The starting design is a 117-residue nanobody that lies along a helix of the UPF0102 protein Spiaf_1220, from Spirochaetaceae. The structures are models, so every effect on binding is a prediction, not a measurement.

Target: MTEPEAAAARGRWGEIAATGYLQSCGHRILQNNYKRRTGEVDIISMDGDVIVCTEVKTWFGAGSDDLSRAVSPAKQRRICKTAAVFLLENPRYAGCGVRFDIILIGKDTGISHFSDAFQGAG

Starting nanobody: EVQLVESGGGLVQTGGSLRLSCTASGSLFRFYVMGWYRQVPGTQYELVAGITSGGSTKYEDSVKGRFTISRDNAKNTLYLQMNSLKPEDTGMYYCAGVNIFTLRFSWGQGTQVTVSS

Predicted starting complex, target first:
Amino acid sequence: MTEPEAAAARGRWGEIAATGYLQSCGHRILQNNYKRRTGEVDIISMDGDVIVCTEVKTWFGAGSDDLSRAVSPAKQRRICKTAAVFLLENPRYAGCGVRFDIILIGKDTGISHFSDAFQGAG
Amino acid sequence: EVQLVESGGGLVQTGGSLRLSCTASGSLFRFYVMGWYRQVPGTQYELVAGITSGGSTKYEDSVKGRFTISRDNAKNTLYLQMNSLKPEDTGMYYCAGVNIFTLRFSWGQGTQVTVSS
């Protein structure tokens, strides 16, 4: 297995783990790896009547509390624009609230879930 | 939010053309991802065409090559050029947008397009 293949497998494992975790929390998964020219959202799910866009980071260092290092302001903006495209394409969700979560998967710390970790302008 | 007003619908023969317009009130139009939706009787709303604030476009497969979405941010106007119209294009057409900051929708009231055989 080449290093690019190993890195891809680790990333895929992290997203699978985060998806399972969100399902165990009662989320209904709508999309994985939603990509548009505006950016990418790793997981889109429903938590009750709320659309949840989750960014997943694997191999994140232990003890980091700085979510801006995990998901930069520029990345946050791209995720928000891409969520707008998702809503445009799926107008049945027009009445739903929207929330942005971060899941960090650390080598030694397991899964850390930060609900409502950032906002678009509002 | 913005208020959206559609115009340009009507009755047209198969093979004909129509140009829909949607004018937005206020100065925030450039912050919206915009789209045209249609409701064919007995179905849900579907996105016919979408356009981002930066100009990237997407089309529903059945309209590719026949419809063109465009926007003029200086005039706060969204357009849909519909060519080679077919009876199955008949429906109520809605202008809508999603604010990229608030993620809230704004909807127009719709304009009827009827394509006769």
């Amino acid at each position: 297995m080449t290093e690019p293949e190993a890195a891809a497998a680790r990333g895929r494992w992290g997203e699978i783990a985060a998806t399972g975790y969100l399902q165990s929390c009662g989320h209904r998964i709508l999309q994985n790896n939603y990509k548009r020219r505006t950016g990418e959202v790793d997981i889109i799910s429903m938590d009750g009547d709320v659309i949840v866009c989750t960014e997943v980071k694997t191999w994140f260092g232990a003890g980091s509390d700085d979510l801006s290092r995990a998901v930069s302001p520029a990345k946050q903006r791209r995720i928000c624009k891409t969520a707008a495209v998702f809503l445009l394409e799926n107008p049945r969700y027009a009445g739903c609230g929207v929330r942005f979560d971060i899941i960090l998967i650390g080598k030694d710390t397991g899964i850390s879930h930060f609900s409502d970790a950032f906002q678009g302008a509002g | 939010e913005v208020q959206l007003v559609e115009s340009g619908g009507g009755l047209v023969q198969t093979g004909g053309s129509l140009r829909l317009s949607c004018t937005a009130s206020g100065s925030l139009f450039r912050f919206y991802v915009m789209g045209w939706y249609r409701q064919v009787p007995g179905t849900q709303y579907e996105l016919v065409a979408g356009i981002t604030s930066g100009g990237s476009t997407k089309y529903e497969d059945s309209v590719k090559g026949r419809f063109t979405i465009s926007r003029d941010n200086a005039k706060n106007t969204l357009y849909l050029q519909m060519n080679s119209l077919k009876p199955e294009d008949t429906g109520m057409y809605y202008c809508a947008g999603v604010n990229i900051f608030t993620l809230r929708f704004s909807w127009g009231q719709g304009t009827q397009v009827t394509v006769s055989s």

Numbering is sequential along each chain, with no antibody scheme. In CDR3, Val98, Ile100, Leu103 and Phe105 cover the helix from target Lys81 to Leu88, while Phe101 makes a backbone hydrogen bond with target Ala121. Val33 in CDR1 and the framework's Tyr37 and Leu47 converge on target Leu88, and Lys58 in CDR2 forms a salt bridge with target Glu89.

Round 1 swaps in Met34Glu, Ser56Tyr and Leu103Tyr, and the variant underperforms in silico. It has no reliable pose. Leu103 normally sits against target Ala83, Ala84, Val98 and Phe100, a nonpolar pocket that may not suit tyrosine's hydroxyl. Met34 and Ser56 only graze the target, though glutamate at the usually inward-facing position 34 could disturb the fold.

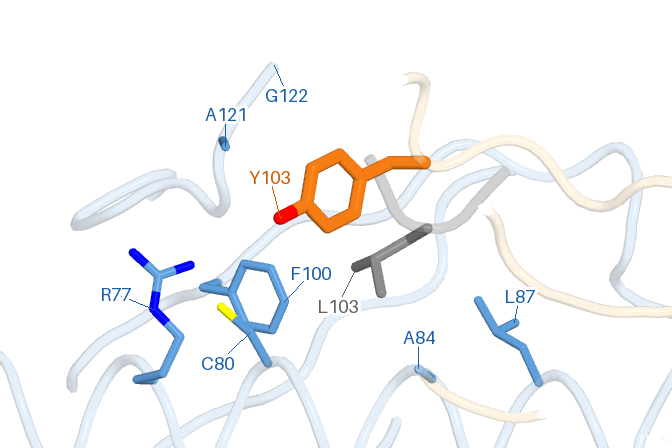
Leu103Tyr laid onto the earlier pose near target Ala84, Leu87 and Phe100, with the old side chain gray, the new one orange and target residues blue. Each close-up shows one of several predicted models, with close polar atoms joined by dashes; the text follows the consensus of the predictions, so the two can differ.

Round 2 brings Val33Leu, Ile100Lys and Phe105Ile, and computed binding goes down. No dependable placement emerges. Lysine puts a positive charge where Ile100 meets target Lys81, and isoleucine may not span the target patch under Phe105: Leu87, Leu88, Pro91 and Ala94.

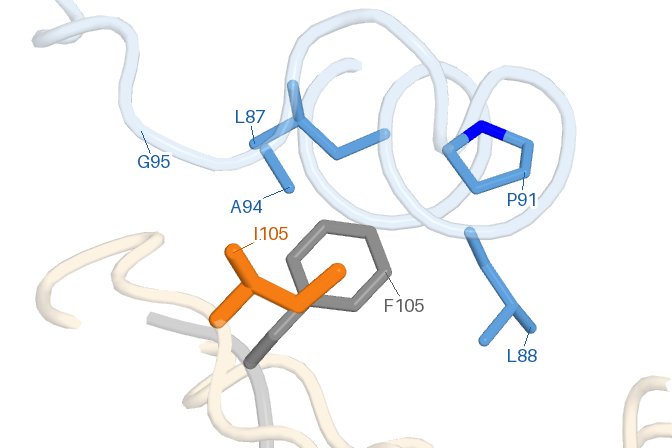
Phe105Ile with target Leu87, Leu88, Pro91 and Ala94.

With Thr52Ser and Val98His in round 3, the modelled interface deteriorates. The pose is uncertain. Thr52 is peripheral here, so I suspect position 98, where a polar ring replaces a compact valine facing target Ala84, Leu87 and Leu88.

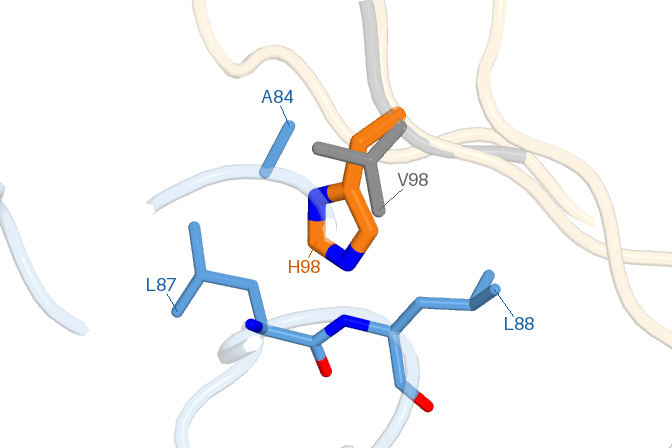
Val98His laid onto the earlier pose beside target Ala84, Leu87 and Leu88.

Round 4 combines Gly54Asp, Ser56Ile and Phe101Arg, and computed binding goes up sharply. Ile56 rests against target Arg37, which serine only brushed, and Asp54 brings a complementary charge just within reach of target Lys81. Arg101 still touches target Ala121, though the backbone hydrogen bond is gone. The credit cannot be divided, and all three swaps enter the new incumbent, the design to beat.

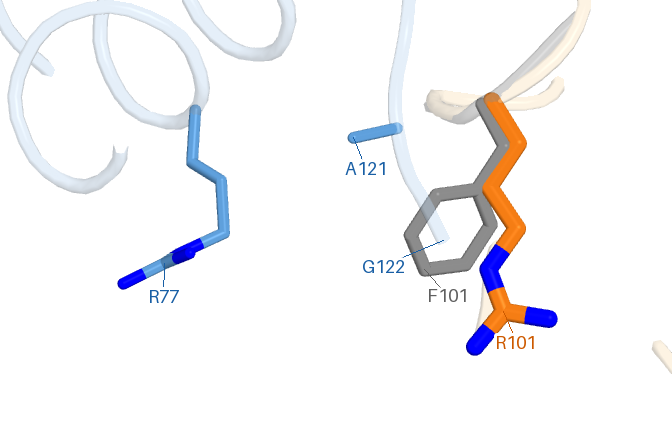
Phe101Arg near target Arg77, Ala121 and Gly122.

Round 5, Ile56Ser with Phe105Asn, is far inferior by the score. The model finds no convincing pose. Both swaps trade a hydrophobic side chain for a smaller polar one, probably giving up packing on target Arg37 and on the patch around target Pro91.

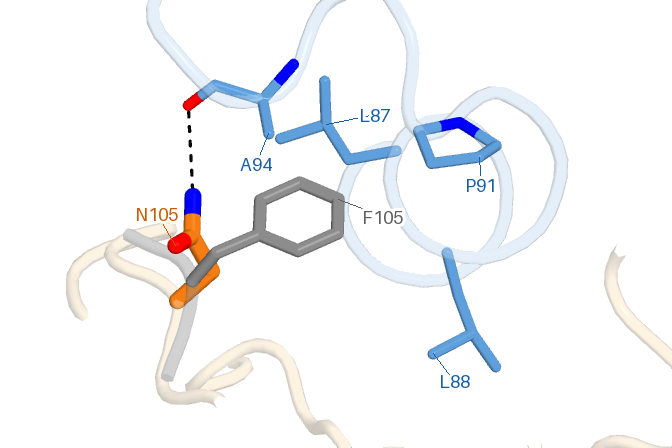
Phe105Asn with target Leu87, Leu88, Pro91 and Ala94.

In round 6, Ile56Val, Arg101Asp and Phe105Leu make the modelled interface deteriorate badly. The placement is unreliable. Positions 56 and 105 stay hydrophobic but shrink, so greasiness alone may not suffice, although the charge reversal beside target Ala121 could equally be responsible.

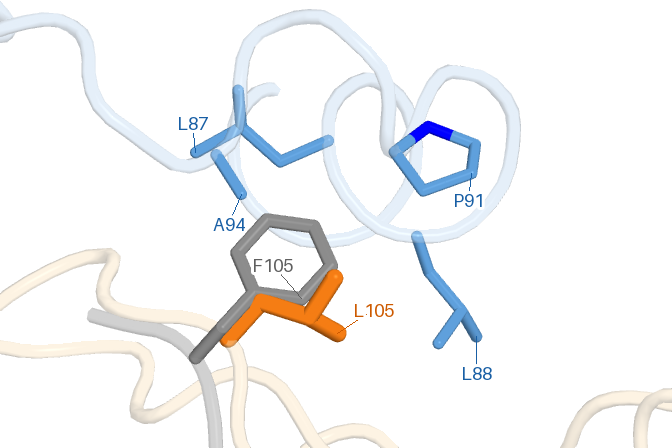
Phe105Leu with target Leu87, Leu88, Pro91 and Ala94.

Round 7 tries Ile56Tyr, Val98Trp and Arg101Thr, which underperform heavily in silico. With no trustworthy pose, I can only infer that tryptophan overfills the space valine occupies against the target helix. The contacts with target Arg37 and Ala121 are also at stake.

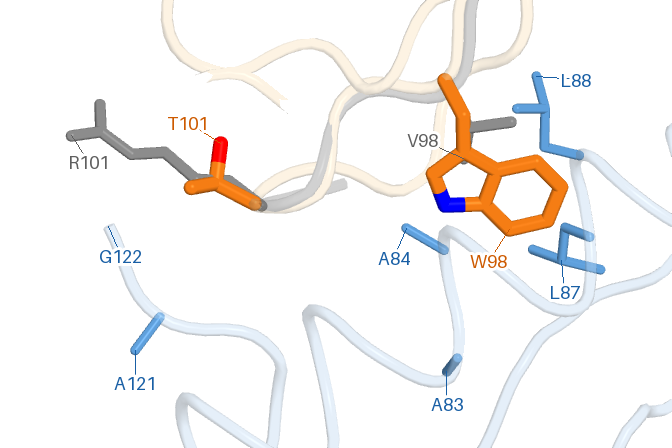
Val98Trp and Arg101Thr laid onto the earlier pose near target Ala84, Leu88 and Ala121.

Lys58Phe and Leu103Asp follow in round 8, and computed binding drops. Phe58 exchanges the salt bridge for packing on target Val85 and Leu88, and Thr52 gains contact with target Lys81. Asp103 touches target Leu87 and Val98 but loses target Ala83, Ala84 and Phe100. A carboxylate in that nonpolar pocket is the likelier cost.

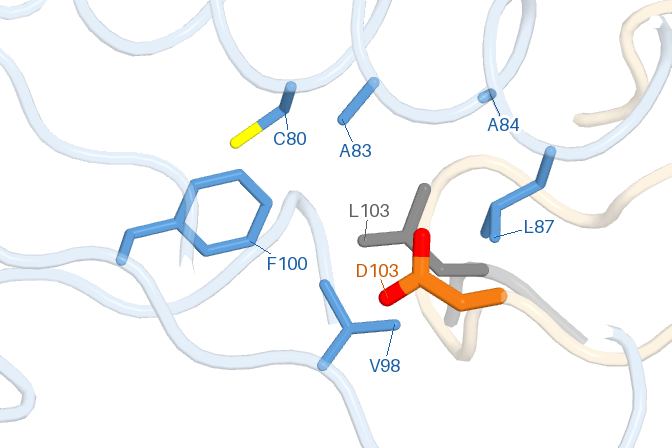
Leu103Asp among target Ala83, Ala84, Leu87, Val98 and Phe100.

Round 9 makes Asp54Ser, Val98Ser and Ile100Leu, and the result is much inferior by the score. No firm pose is found. Serine at 98 offers little to target Leu87 and Leu88, position 54 loses its charge near target Lys81, and leucine moves the branch point at 100; any of these could contribute.

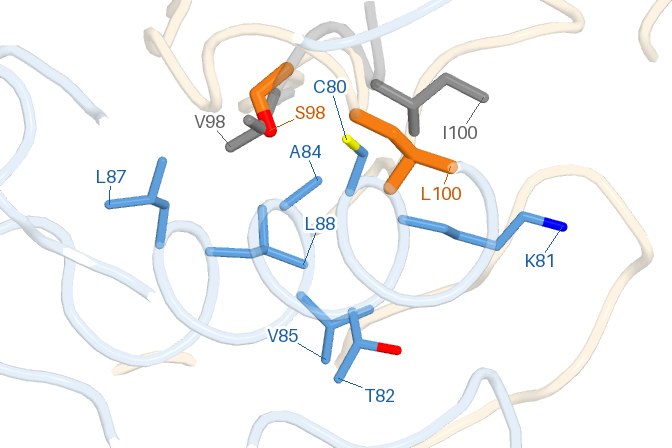
Ile100Leu and Val98Ser laid onto the earlier pose near target Lys81, Ala84 and Leu88.

For round 10 the swaps are Asp54Gly, Ile56Ser and Ile100Val, and computed binding falls steeply. The pose is again in doubt. CDR2 reverts to its starting sequence, presumably surrendering its hold near target Arg37 and Lys81, and the valine's own effect cannot be separated out.

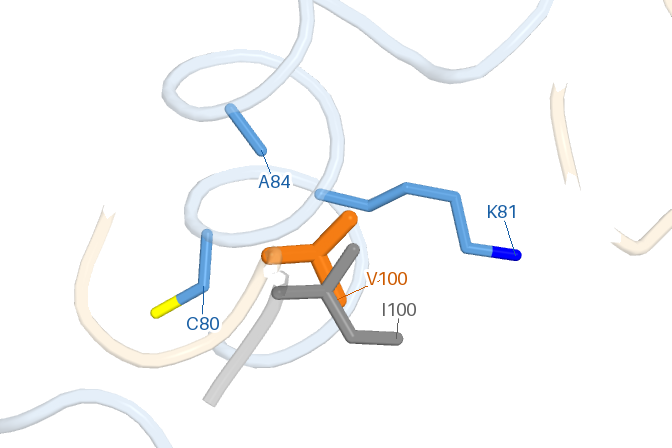
Ile100Val laid onto the earlier pose by target Cys80, Lys81 and Ala84.

Round 11 pairs Lys58Met with Ile100Val, and the modelled interface improves. Met58 lies against target Val85, giving up the salt bridge to target Glu89 but also removing a positive charge near target Arg36. Val100 trades isoleucine's packing on target Lys81 and Ala84 for light contact with those residues, target Cys80 and the target's tail, Gly120 to Gly122. Thr52 picks up target Lys81, while Val33 lets go of target Val85. Both swaps join the incumbent, which suggests that the CDR2 reversions are what hurt round 10.

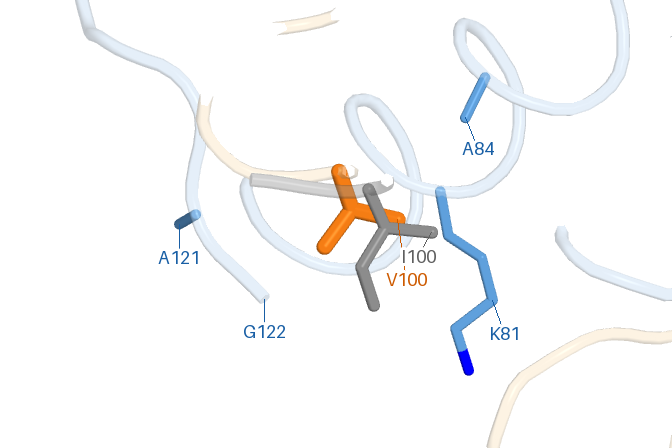
Ile100Val with target Lys81, Ala84, Ala121 and Gly122.

Round 12 introduces Thr52Asn, Ile56Thr and Arg101Ile, and the variant underperforms by a wide margin in silico. It cannot be placed with confidence. In the incumbent, Thr52 leans on target Lys81 and Ile56 on target Arg37 and Thr38; more polar replacements may serve those contacts poorly. Isoleucine also removes the charge at 101.

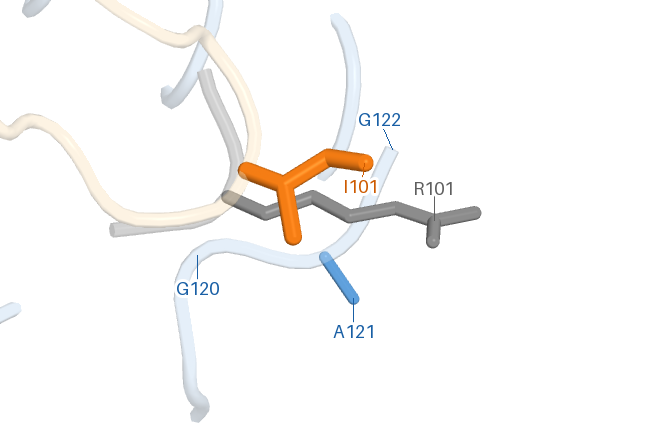
Arg101Ile beside target Gly120, Ala121 and Gly122.

Thr52Gly and Phe105Leu, in round 13, send computed binding far down. There is no settled pose to inspect. Glycine removes the side chain that meets target Lys81, and leucine probably covers target Leu87, Leu88, Pro91 and Ala94 less fully than the flat ring does.

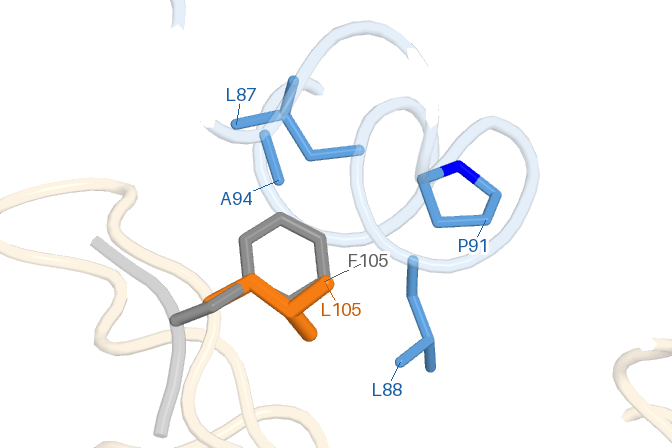
Phe105Leu with target Leu87, Leu88, Pro91 and Ala94.

Round 14 tests Arg101Lys and Phe105Ser, which prove inferior by the score. Lys101 keeps the charge and the contact with target Ala121, adding target Gly122. Ser105 merely grazes target Ala94, abandoning the rest of the ring's patch, and that looks like the main loss.

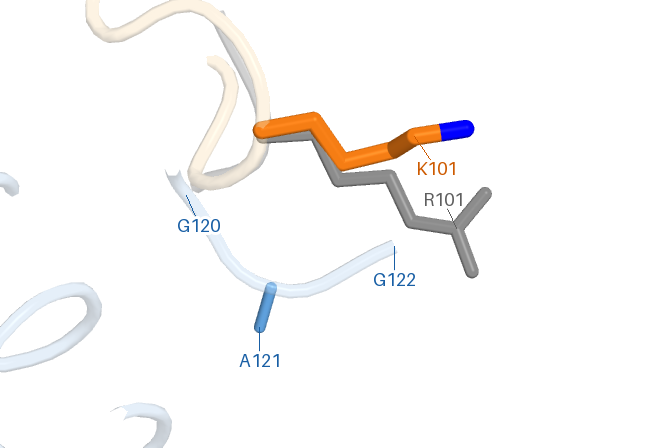
Arg101Lys beside target Gly120, Ala121 and Gly122.

With Ala96Leu and Arg101Gln in round 15, the modelled interface deteriorates. Leu96 presses on target Leu88, which alanine only skimmed, but Tyr37 loses its packing there while gaining a hydrogen bond to the backbone of target Glu89. Leu103 loses target Ala83, and Gln101 just reaches target Gly120. The added bulk may displace established contacts.

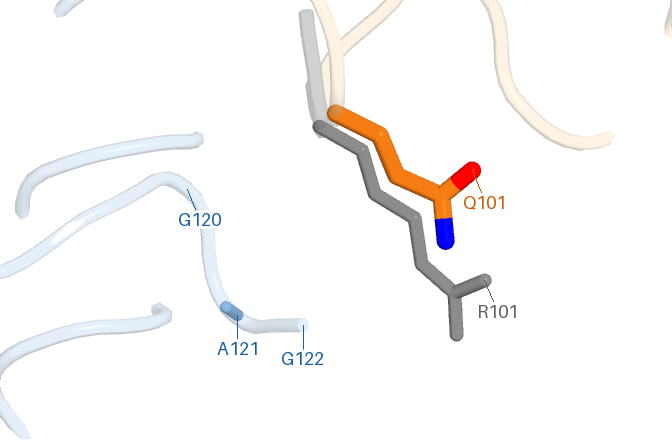
Arg101Gln beside target Gly120, Ala121 and Gly122.

Round 16 makes Leu28Gly, Ser53Gly and Asn99Ser, and the variant outperforms the incumbent in silico. None of these positions has a steady target contact, before or after. Elsewhere, Phe31 now meets target Gly122, and Val100 packs on target Lys81 and makes a backbone hydrogen bond with target Ala121. Smaller residues may let the loops settle differently. All three swaps are carried forward.

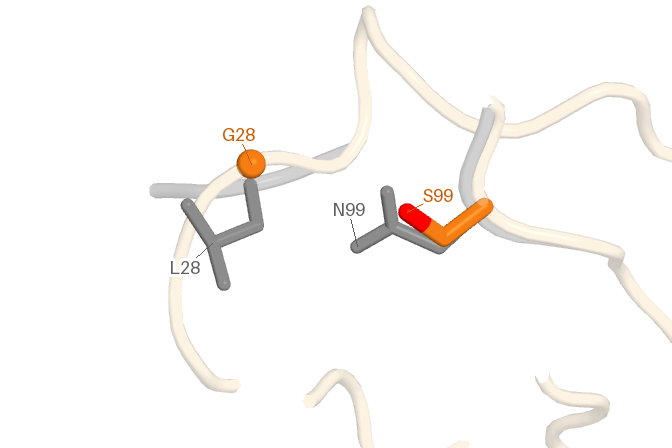
Leu28Gly and Asn99Ser, with no target residue close enough to draw.

In round 17, Ala96Trp and Arg101Trp bring computed binding down sharply. Trp96 reaches target Pro91, and Trp101 lies more fully on target Ala121 and Gly122 than arginine does. Yet Tyr37 again loses its packing on target Leu88, and Leu103 loses target Ala83. The echo of round 15 suggests crowding at 96, though position 101 changes in both.

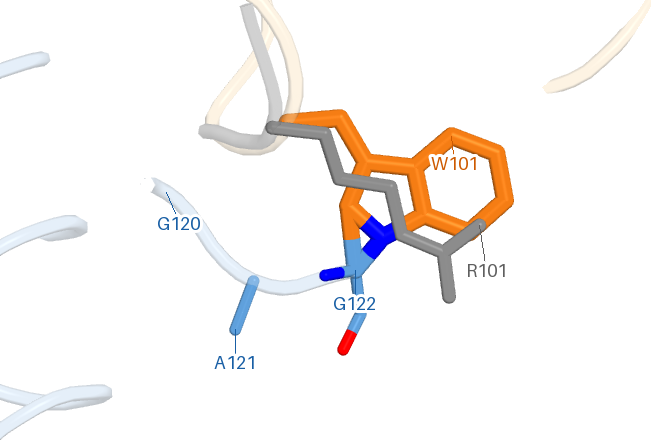
Arg101Trp beside target Gly120, Ala121 and Gly122.

Round 18 combines Phe31Asn, Asp54Tyr and Val98Trp, and the modelled interface deteriorates severely. The nanobody docks differently, with Trp98 on target Trp13, Ala17 and Ile111 and Tyr54 on target Gln23. Gone are Phe31's contact with target Gly122 and the salt bridge that Asp54 makes to target Lys81 in the incumbent. As in round 7, tryptophan at 98 may not fit the original site.

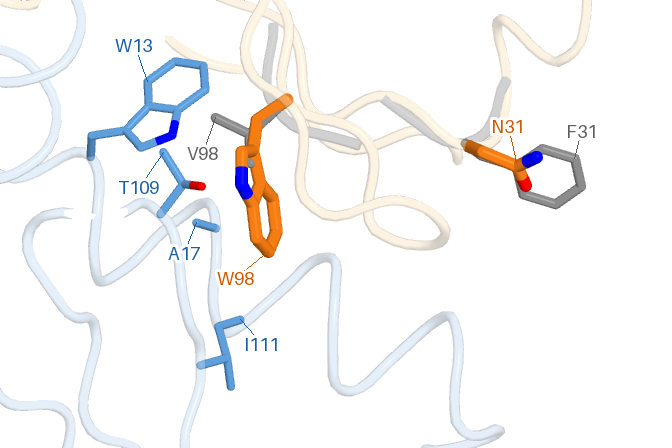
Val98Trp and Phe31Asn, with the old binder laid onto the new pose near target Trp13, Ala17 and Ile111.

The best design overall comes from round 16. It has a confidently modelled interface and is far superior to the start by the score, carrying Leu28Gly, Ser53Gly, Gly54Asp, Ser56Ile, Lys58Met, Asn99Ser, Ile100Val and Phe101Arg.

Final nanobody: EVQLVESGGGLVQTGGSLRLSCTASGSGFRFYVMGWYRQVPGTQYELVAGITGDGITMYEDSVKGRFTISRDNAKNTLYLQMNSLKPEDTGMYYCAGVSVRTLRFSWGQGTQVTVSS

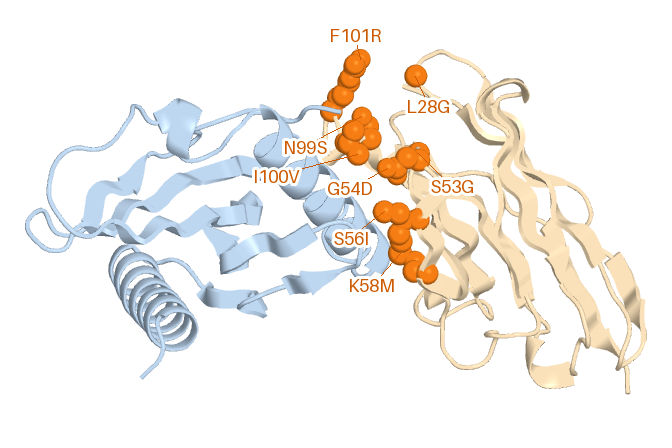
The whole final complex, target pale blue and binder pale orange, with side chains that differ from the start as orange spheres.

For this target, the predictions favor a closely fitted hydrophobic surface over the helix bearing Ala84, Leu87 and Leu88. On the binder, that means a compact valine at 98, leucine in the pocket at 103 and phenylalanine at 105. Tyr37, Leu47 and Trp107 supply framework contacts, and a small residue at 96 appears to leave them room.

Around that core, the favored binder has Asp54 and Thr52 at target Lys81, Ile56 on target Arg37 and Thr38, and Met58 and Val33 on target Val85. Phe31 and the backbone of Val100 hold the target's tail, helped perhaps by small loop residues at 28, 53 and 99. Every variant replacing Arg101 fares worse, though its light contacts do not explain why.

The predictions argue against bulk at 96 or 98, polar groups at 98 or 103, and smaller side chains at 105. Since every swap comes with others, these preferences are inferred from recurring patterns, and none is isolated on its own.